Engineer: This site is mostly helical and heavily acidic, with a few hydrophobic side chains among the carboxylates. How does a binder cover those without burying charges that have no partner? The target is an ABM domain-containing protein from an Acidimicrobiaceae bacterium, and the binder is a nanobody, numbered sequentially.

Target: MRFIQIIESEGDATQELADVQGYAEMARGDDTVKVERVTVCSDRNRPGVVVSIAEFASWESAKQNDEHEITQEASEAAPDGTTYRDLDVHGVVEIGD

Starting nanobody: QVQLVESGGGLVQAGGSLRLSCAASGSDPSYAAPGWYRQAPGKQRELVAAIFVRGMTFYADSVKGRFTISRDNAKNTVYLQMNSLKPGDTAVYYCNLKEYTEDSSDSYWGQGTQVTVSS

The predicted pose of the binder on its target:
């Protein structure tokens, strides 16, 4: 069952995207990094709120990824008030062509 | 145009310290991620330390606890404080700056500065 974590924090979406790009460069070729995609968003209704959507093959993969040093350092550096939503994906329905 | 100038390299005895500097021009530090790499003869260039755009730092395992990366955005300068130096730290050290836009990143390199650690 695929797994998604939604991360909500105060910040600048452009700076967060730059750091995600830097993380991805460091993770390239590293099989111990389990995150498959990160989507970085700003919230249209709440200025200064960044929403990041991290995708994993499973909850177990996400737990393994949490043990990675750079993930732990990023979590420790997260702004106060950062929230996490852990979601199991039950399916995807495509609408339209 | 982004330009990087390293300084502070030299010869030092094992156990000693050096501080490397990298003066940058032509970049916006709010969107730039600096780092230090090193390359010993016959080896591939390796990451030593980096600062993410939002300020988180990263270190190679071989230098953790001995090296400290920092930046002074007012001077657009990045530093590497190297303590407890070992002969295995001998290399050419390169300043690197990654500058991100929404669609791409560009990578800039300094000329390198030699660090030689004698036993």
């Amino acid at each position: 069952m695929r797994f998604i974590q939604i991360i909500e924090s105060e910040g600048d979406a452009t700076q967060e995207l730059a750091d995600v790009q830097g993380y991805a460069e460091m993770a390239r070729g590293d099989d111990t990094v389990k995150v498959e995609r990160v989507t970085v968003c700003s919230d249209r209704n709440r200025p200064g709120v960044v929403v990041s959507i991290a995708e994993f093959a499973s909850w177990e993969s996400a737990k393994q990824n949490d043990e990675h040093e750079i993930t732990q350092e990023a979590s420790e550096a997260a702004p106060d008030g950062t929230t996490y939503r852990d979601l199991d994906v039950h399916g995807v329905v495509e609408i339209g062509d | 145009q982004v330009q990087l100038v390293e300084s502070g390299g030299g010869l030092v005895q094992a156990g000693g310290s050096l501080r490397l500097s990298c003066a940058a021009s032509g970049s916006d530090p709010s969107y730039a991620a600096p780092g230090w790499y090193r390359q010993a003869p016959g080896k591939q260039r390796e990451l030593v330390a980096a600062i993410f755009v939002r300020g988180m730092t990263f270190y190679a395992d071989s230098v953790k606890g001995r090296f400290t990366i920092s930046r002074d955005n007012a001077k657009n300068t990045v530093y590497l404080q190297m303590n407890s130096l070992k002969p295995g730290d001998t290399a050419v050290y390169y300043c690197n700056l990654k500058e991100y836009t929404e669609d791409s990143s560009d990578s800039y390199w300094g000329q390198g500065t030699q660090v030689t650690v004698s036993s």

Analyst: Every structure and effect here is computed, and none is measured. At the start, the binder's CDR2 lies against the target's helices, CDR1 meets target T14 and Q15, and CDR3 reaches target Q21 and E25.

Engineer: What happens to binding with F to I at position 52, F to M at 58 and S to D at 105?

Analyst: Predicted binding falls sharply, and no reliable pose emerges. In CDR2, both phenylalanines cover target M26 and I70, while CDR3's S105 hydrogen-bonds to target E25. Losing the rings and putting an acid near E25 could each hurt.

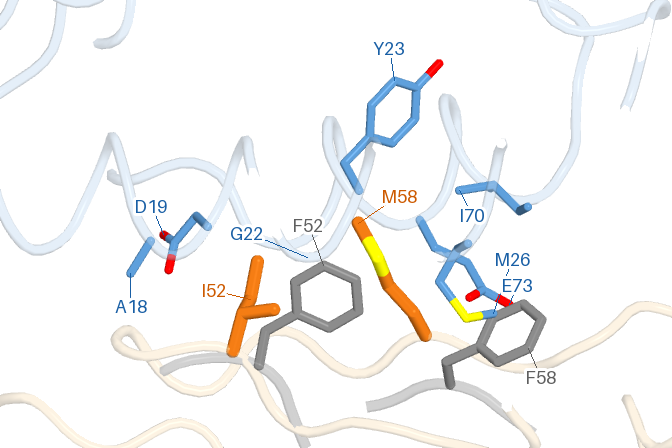
F to I at 52 and F to M at 58 near target Y23, M26 and I70, with old side chains gray, new ones orange and target residues blue. Here and below, any dashes link polar atoms that lie close in one sampled model; a bond that most other predictions lack is treated as absent in the text.

Engineer: Y to R at position 31, R to I at 54 and F to Y at 58: keep or toss?

Analyst: Toss; modelled binding is far worse, with no dependable pose. CDR1's Y31 rests against target T14 and Q15. CDR2's R54 forms a salt bridge with target E16 and a hydrogen bond to the backbone of target E10. Isoleucine can make neither, though the other mutations may contribute.

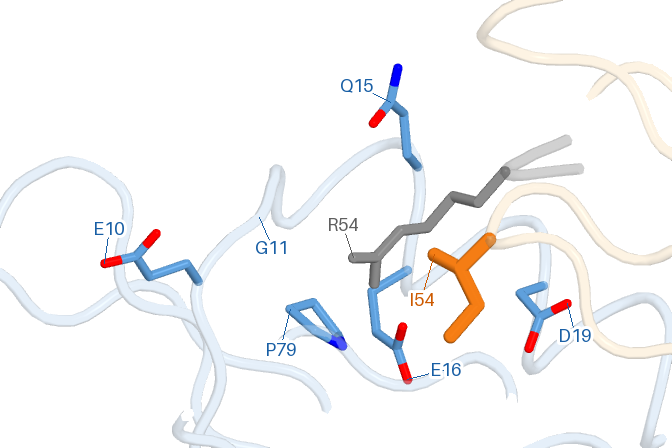
R to I at 54 near target E10, E16 and D19.

Engineer: What's the verdict on A to I at position 33 and M to A at 56?

Analyst: Favorable: much stronger predicted binding, so this becomes the parent. In CDR1, I33 grazes target A18, D19 and G22, where alanine had no steady contact. In CDR2, A56 keeps target E73 but gives up I70 and A74, while binder F52 gains target G22. The loops may seat better, but neither mutation is isolated.

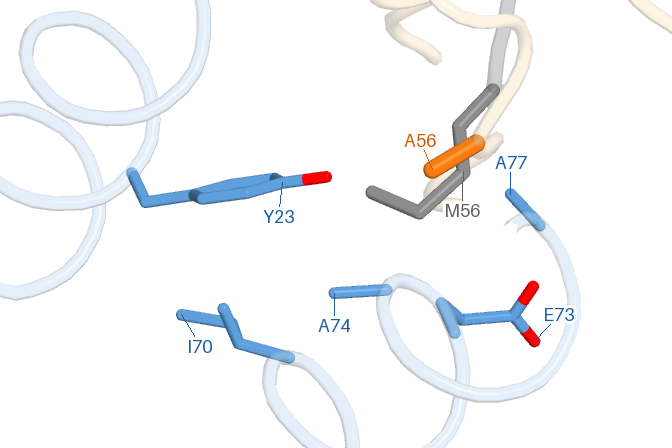
M to A at 56 near target I70, E73 and A74.

Engineer: Do I to V at position 33, A to M at 56 and T to S at 101 make it stickier?

Analyst: No, far less sticky in the prediction, and the pose is uncertain. This variant trims I33 and restores the long methionine, largely undoing the parent's changes. CDR3's T101 bonds to target Q21 through its backbone, which serine could also do, so I suspect the other mutations more.

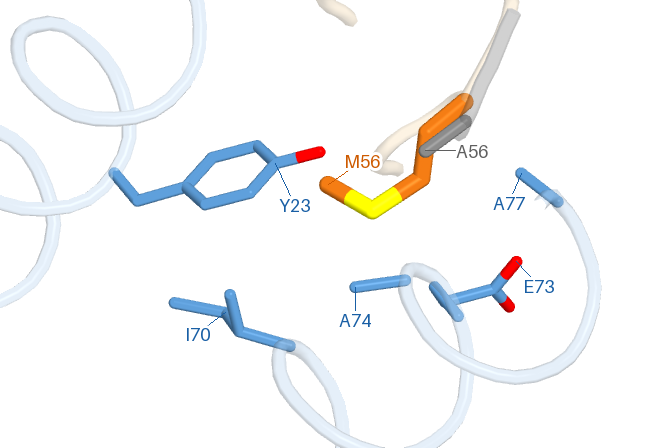
A to M at 56 near target Y23, I70 and E73.

Engineer: Are Y to H at position 31, R to D at 54 and Y to P at 100 likely to strengthen binding?

Analyst: No, they probably weaken it greatly, and no convincing pose appears. Aspartate would put a negative charge near target E16 and D19. Proline would remove the CDR3 ring that covers target A18, Q21 and G22 and hydrogen-bonds to E25.

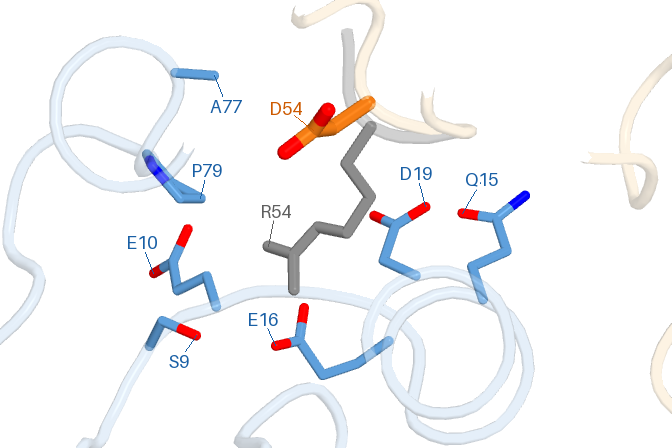
R to D at 54 near target E10, E16 and D19.

Engineer: Should I expect I to Y at position 33 and Y to H at 100 to leave binding intact?

Analyst: Expect a large change for the worse. Binder Y33 gains a hydrogen bond to the backbone of target G22, and H100 bonds to target Q21 but loses G22 and E25. New hydrogen bonds apparently do not make up for the altered fit.

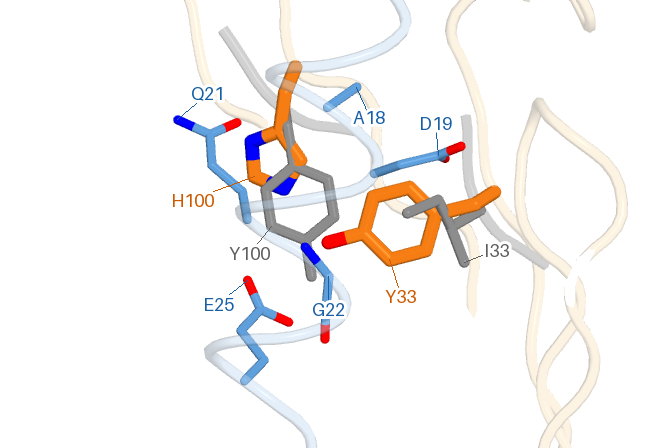
Y to H at 100 and I to Y at 33 near target Q21, G22 and E25.

Engineer: What happens with Y to H at position 31 and Y to L at 59?

Analyst: Predicted binding stays put, and the parent stands. Binder H31 still meets target T14 and Q15, adding a hydrogen bond to T14. CDR2 position 59 only brushes target E69 either way. Histidine seems tolerated at 31, which points to 54 or 100 in the earlier variant containing it.

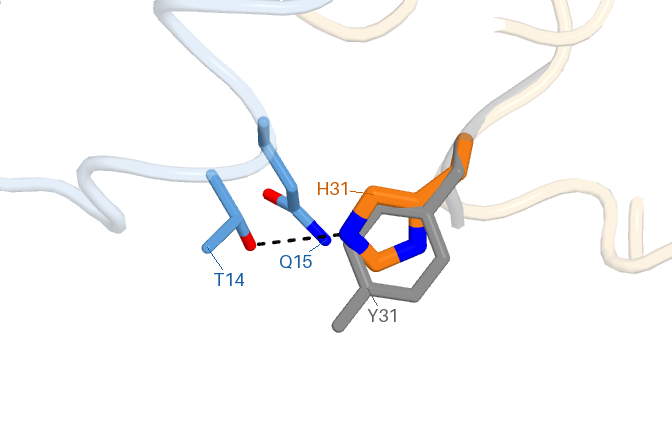
Y to H at 31 near target T14 and Q15.

Engineer: F to E at position 58: keep or toss?

Analyst: Toss; computed binding worsens. Glutamate still reaches target M26 and I70, but it replaces a ring with a charge on that hydrophobic patch, close to the like charge of target E69. Both effects are plausible costs.

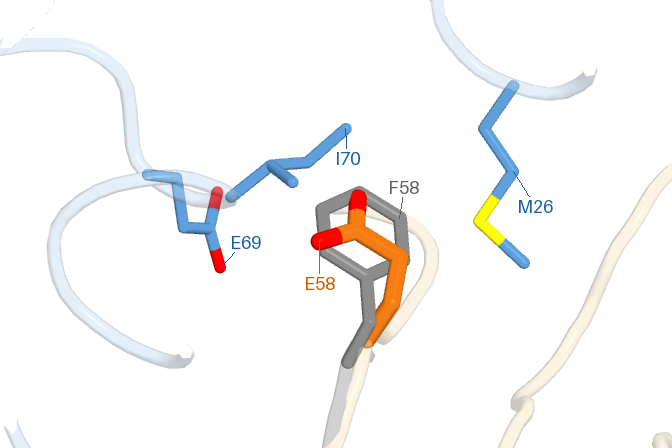
F to E at 58 near target M26, E69 and I70.

Engineer: What's the verdict on Y to F at position 31, V to K at 53 and A to E at 56?

Analyst: Unfavorable: much weaker predicted binding, without a trustworthy pose. CDR2's V53 sits against target Q15 and D19, its backbone bonded to D19, and lysine may not fit despite its charge. Glutamate at 56 would face target E73. The causes cannot be separated.

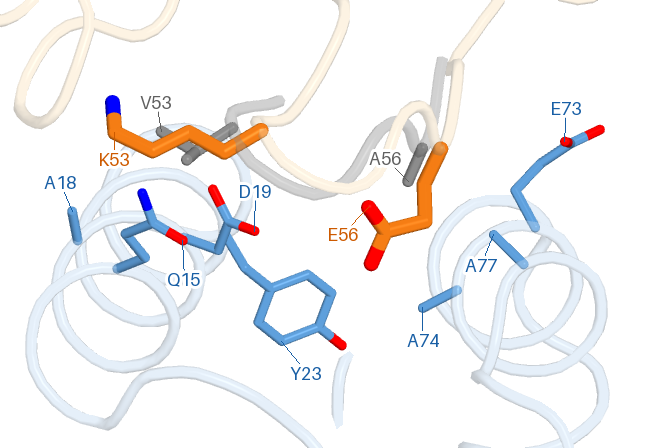
V to K at 53 and A to E at 56 near target Q15, D19 and E73.

Engineer: Do G to Y at position 55, A to K at 56 and F to M at 58 make it stickier?

Analyst: No, it is predicted to be far less sticky, with no settled pose. CDR2's G55 just skims target A77. Bulk at 55 and 56 may crowd that helix, and the ring at 58 goes too. Adding a positive charge near target E73 does not rescue the combination.

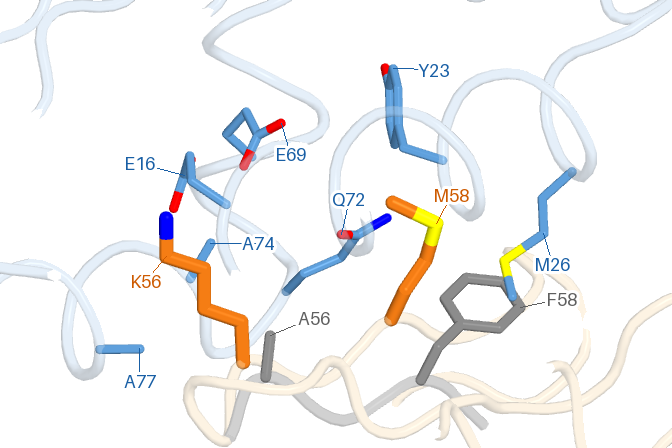
F to M at 58 and A to K at 56 near target M26, E69 and A74.

Engineer: Are A to L at position 56 and F to L at 58 likely to strengthen binding?

Analyst: No, they probably weaken it. Binder L56 gains target I70, but L58 loses target E69 and I70 and hardly reaches M26. Binder R54 also loses packing against target E16. Hydrophobicity alone seems insufficient here.

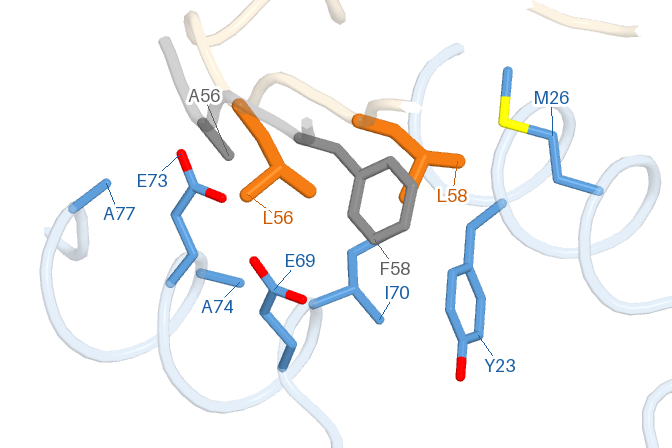
A to L at 56 and F to L at 58 near target M26, I70 and E73.

Engineer: Should I expect A to H at position 56 to change binding?

Analyst: Yes, for the worse in the prediction. Histidine reaches beyond target E73 to A74 and A77, yet binder R54 loses packing against target E16, and binder F58 against target E69. I infer that a larger residue here unsettles its neighbors.

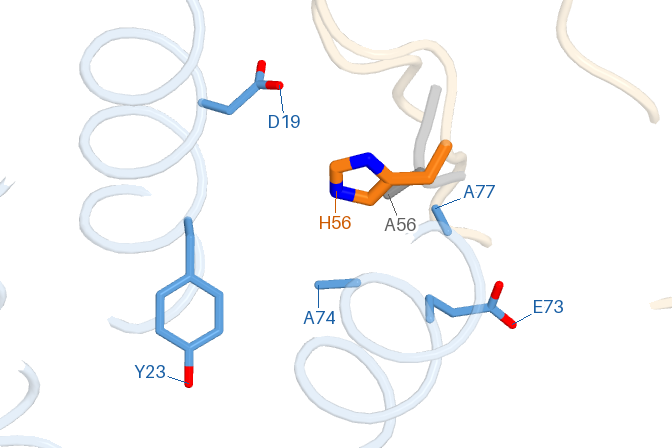
A to H at 56 near target E73, A74 and A77.

Engineer: What happens with Y to W at position 100?

Analyst: Modelled binding decreases. Tryptophan lies against target Q21, G22 and E25, but loses A18 and the hydrogen bond to E25. Tyrosine's shape and hydroxyl appear to suit this spot better than a larger ring.

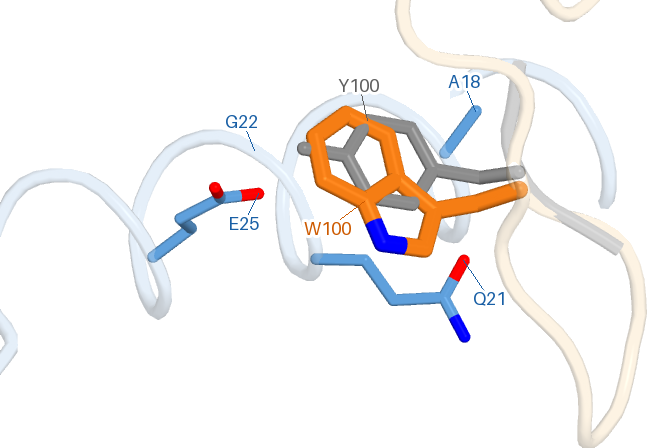
Y to W at 100 near target A18, Q21 and E25.

Engineer: P to F at position 34: keep or toss?

Analyst: Keep; predicted binding improves, making this the parent. Neither residue at this CDR1 position steadily touches the target, so direct contact does not explain it. Binder A56 gains target Y23, and framework D61 no longer sits close to target E69, perhaps reflecting a shift in how the nanobody sits.

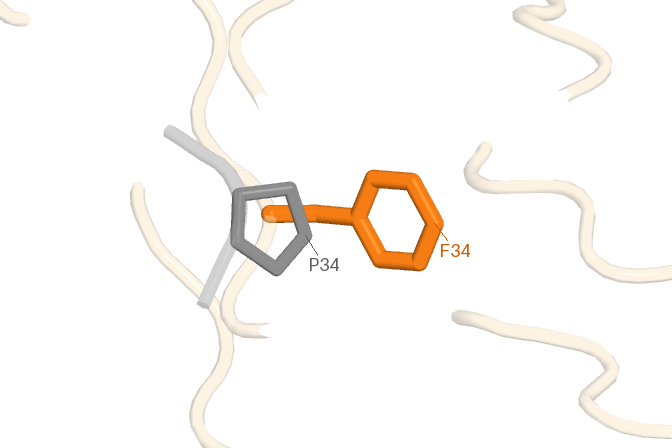
P to F at 34, with no target residue close enough to draw.

Engineer: What's the verdict on P to F at position 29, S to W at 30 and Y to T at 31?

Analyst: Favorable: stronger predicted binding, and a new parent. Binder W30 keeps serine's backbone bond to target Q15, adds packing against D12 and Q15, and hydrogen-bonds to T14. Binder T31 retains target T14 and trades Q15 for A18, while position 29 still makes no steady contact. Elsewhere, binder R54 bonds to target S9, CDR3's K98 forms a salt bridge with target E25, and binder E102's backbone bonds to target Q21. The credit belongs to the set.

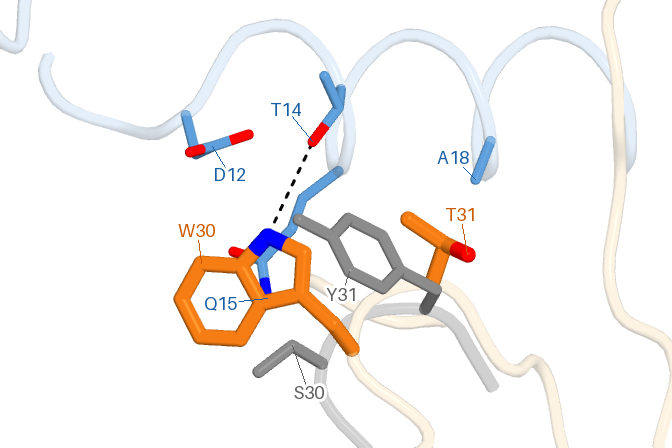
Y to T at 31 and S to W at 30 near target D12, T14, Q15 and A18.

Engineer: Do I to K at position 33, F to S at 52 and A to H at 56 make it stickier?

Analyst: No, far less sticky by prediction, with no credible pose. Serine removes the ring spanning target D19, G22, Y23 and M26, lysine may bury a charge near target A18 and G22, and histidine at 56 was already unfavorable alone.

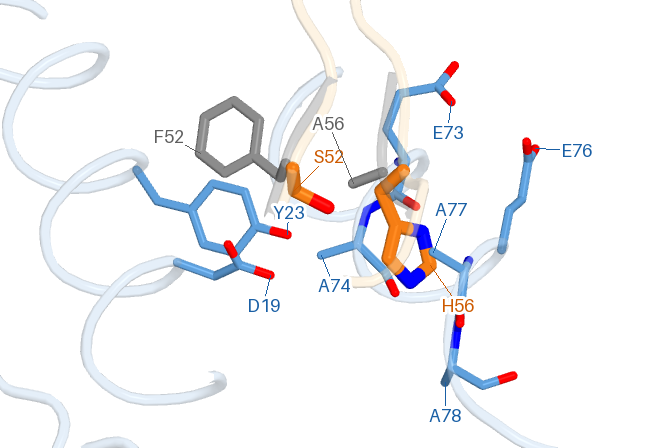
F to S at 52 and A to H at 56, laid onto the parent's pose, near target D19, Y23 and E73.

Engineer: Which design comes out best overall?

Analyst: The one carrying F29, W30, T31, I33, F34 and A56. Its modelled interface is confident, and its predicted binding is far better than the start's.

Final nanobody: QVQLVESGGGLVQAGGSLRLSCAASGSDFWTAIFGWYRQAPGKQRELVAAIFVRGATFYADSVKGRFTISRDNAKNTVYLQMNSLKPGDTAVYYCNLKEYTEDSSDSYWGQGTQVTVSS

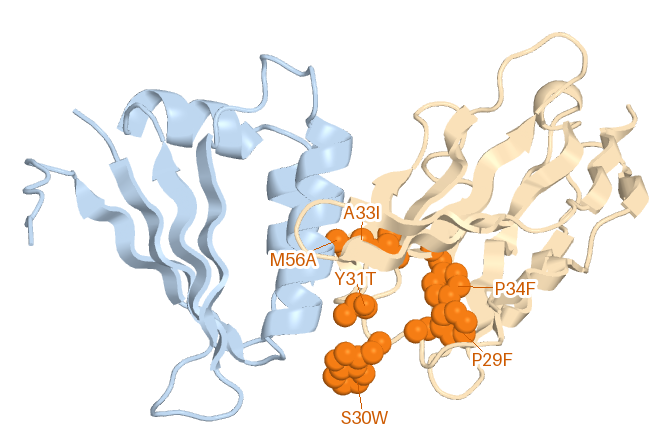
The whole final complex, target pale blue and binder pale orange, with side chains that differ from the start as orange spheres.

Engineer: So what does this target want from a binder?

Analyst: The predictions favor phenylalanines at binder positions 52 and 58 over the patch around target Y23, M26 and I70, with a small alanine at 56. They favor tyrosine at 100, covering target A18, Q21 and G22 and bonding to E25. The preferred design also pairs binder R54, K98 and framework K64 with target E16, E25 and E69 respectively, and holds target D19 through the backbone of binder V53 and R54.

In CDR1, the predictions favor F34, along with I33 and the F29, W30, T31 set, though those improve only in combinations. They argue against acids facing the target's carboxylates, bulk at 56 and losing the CDR2 rings, even when a replacement makes new contacts.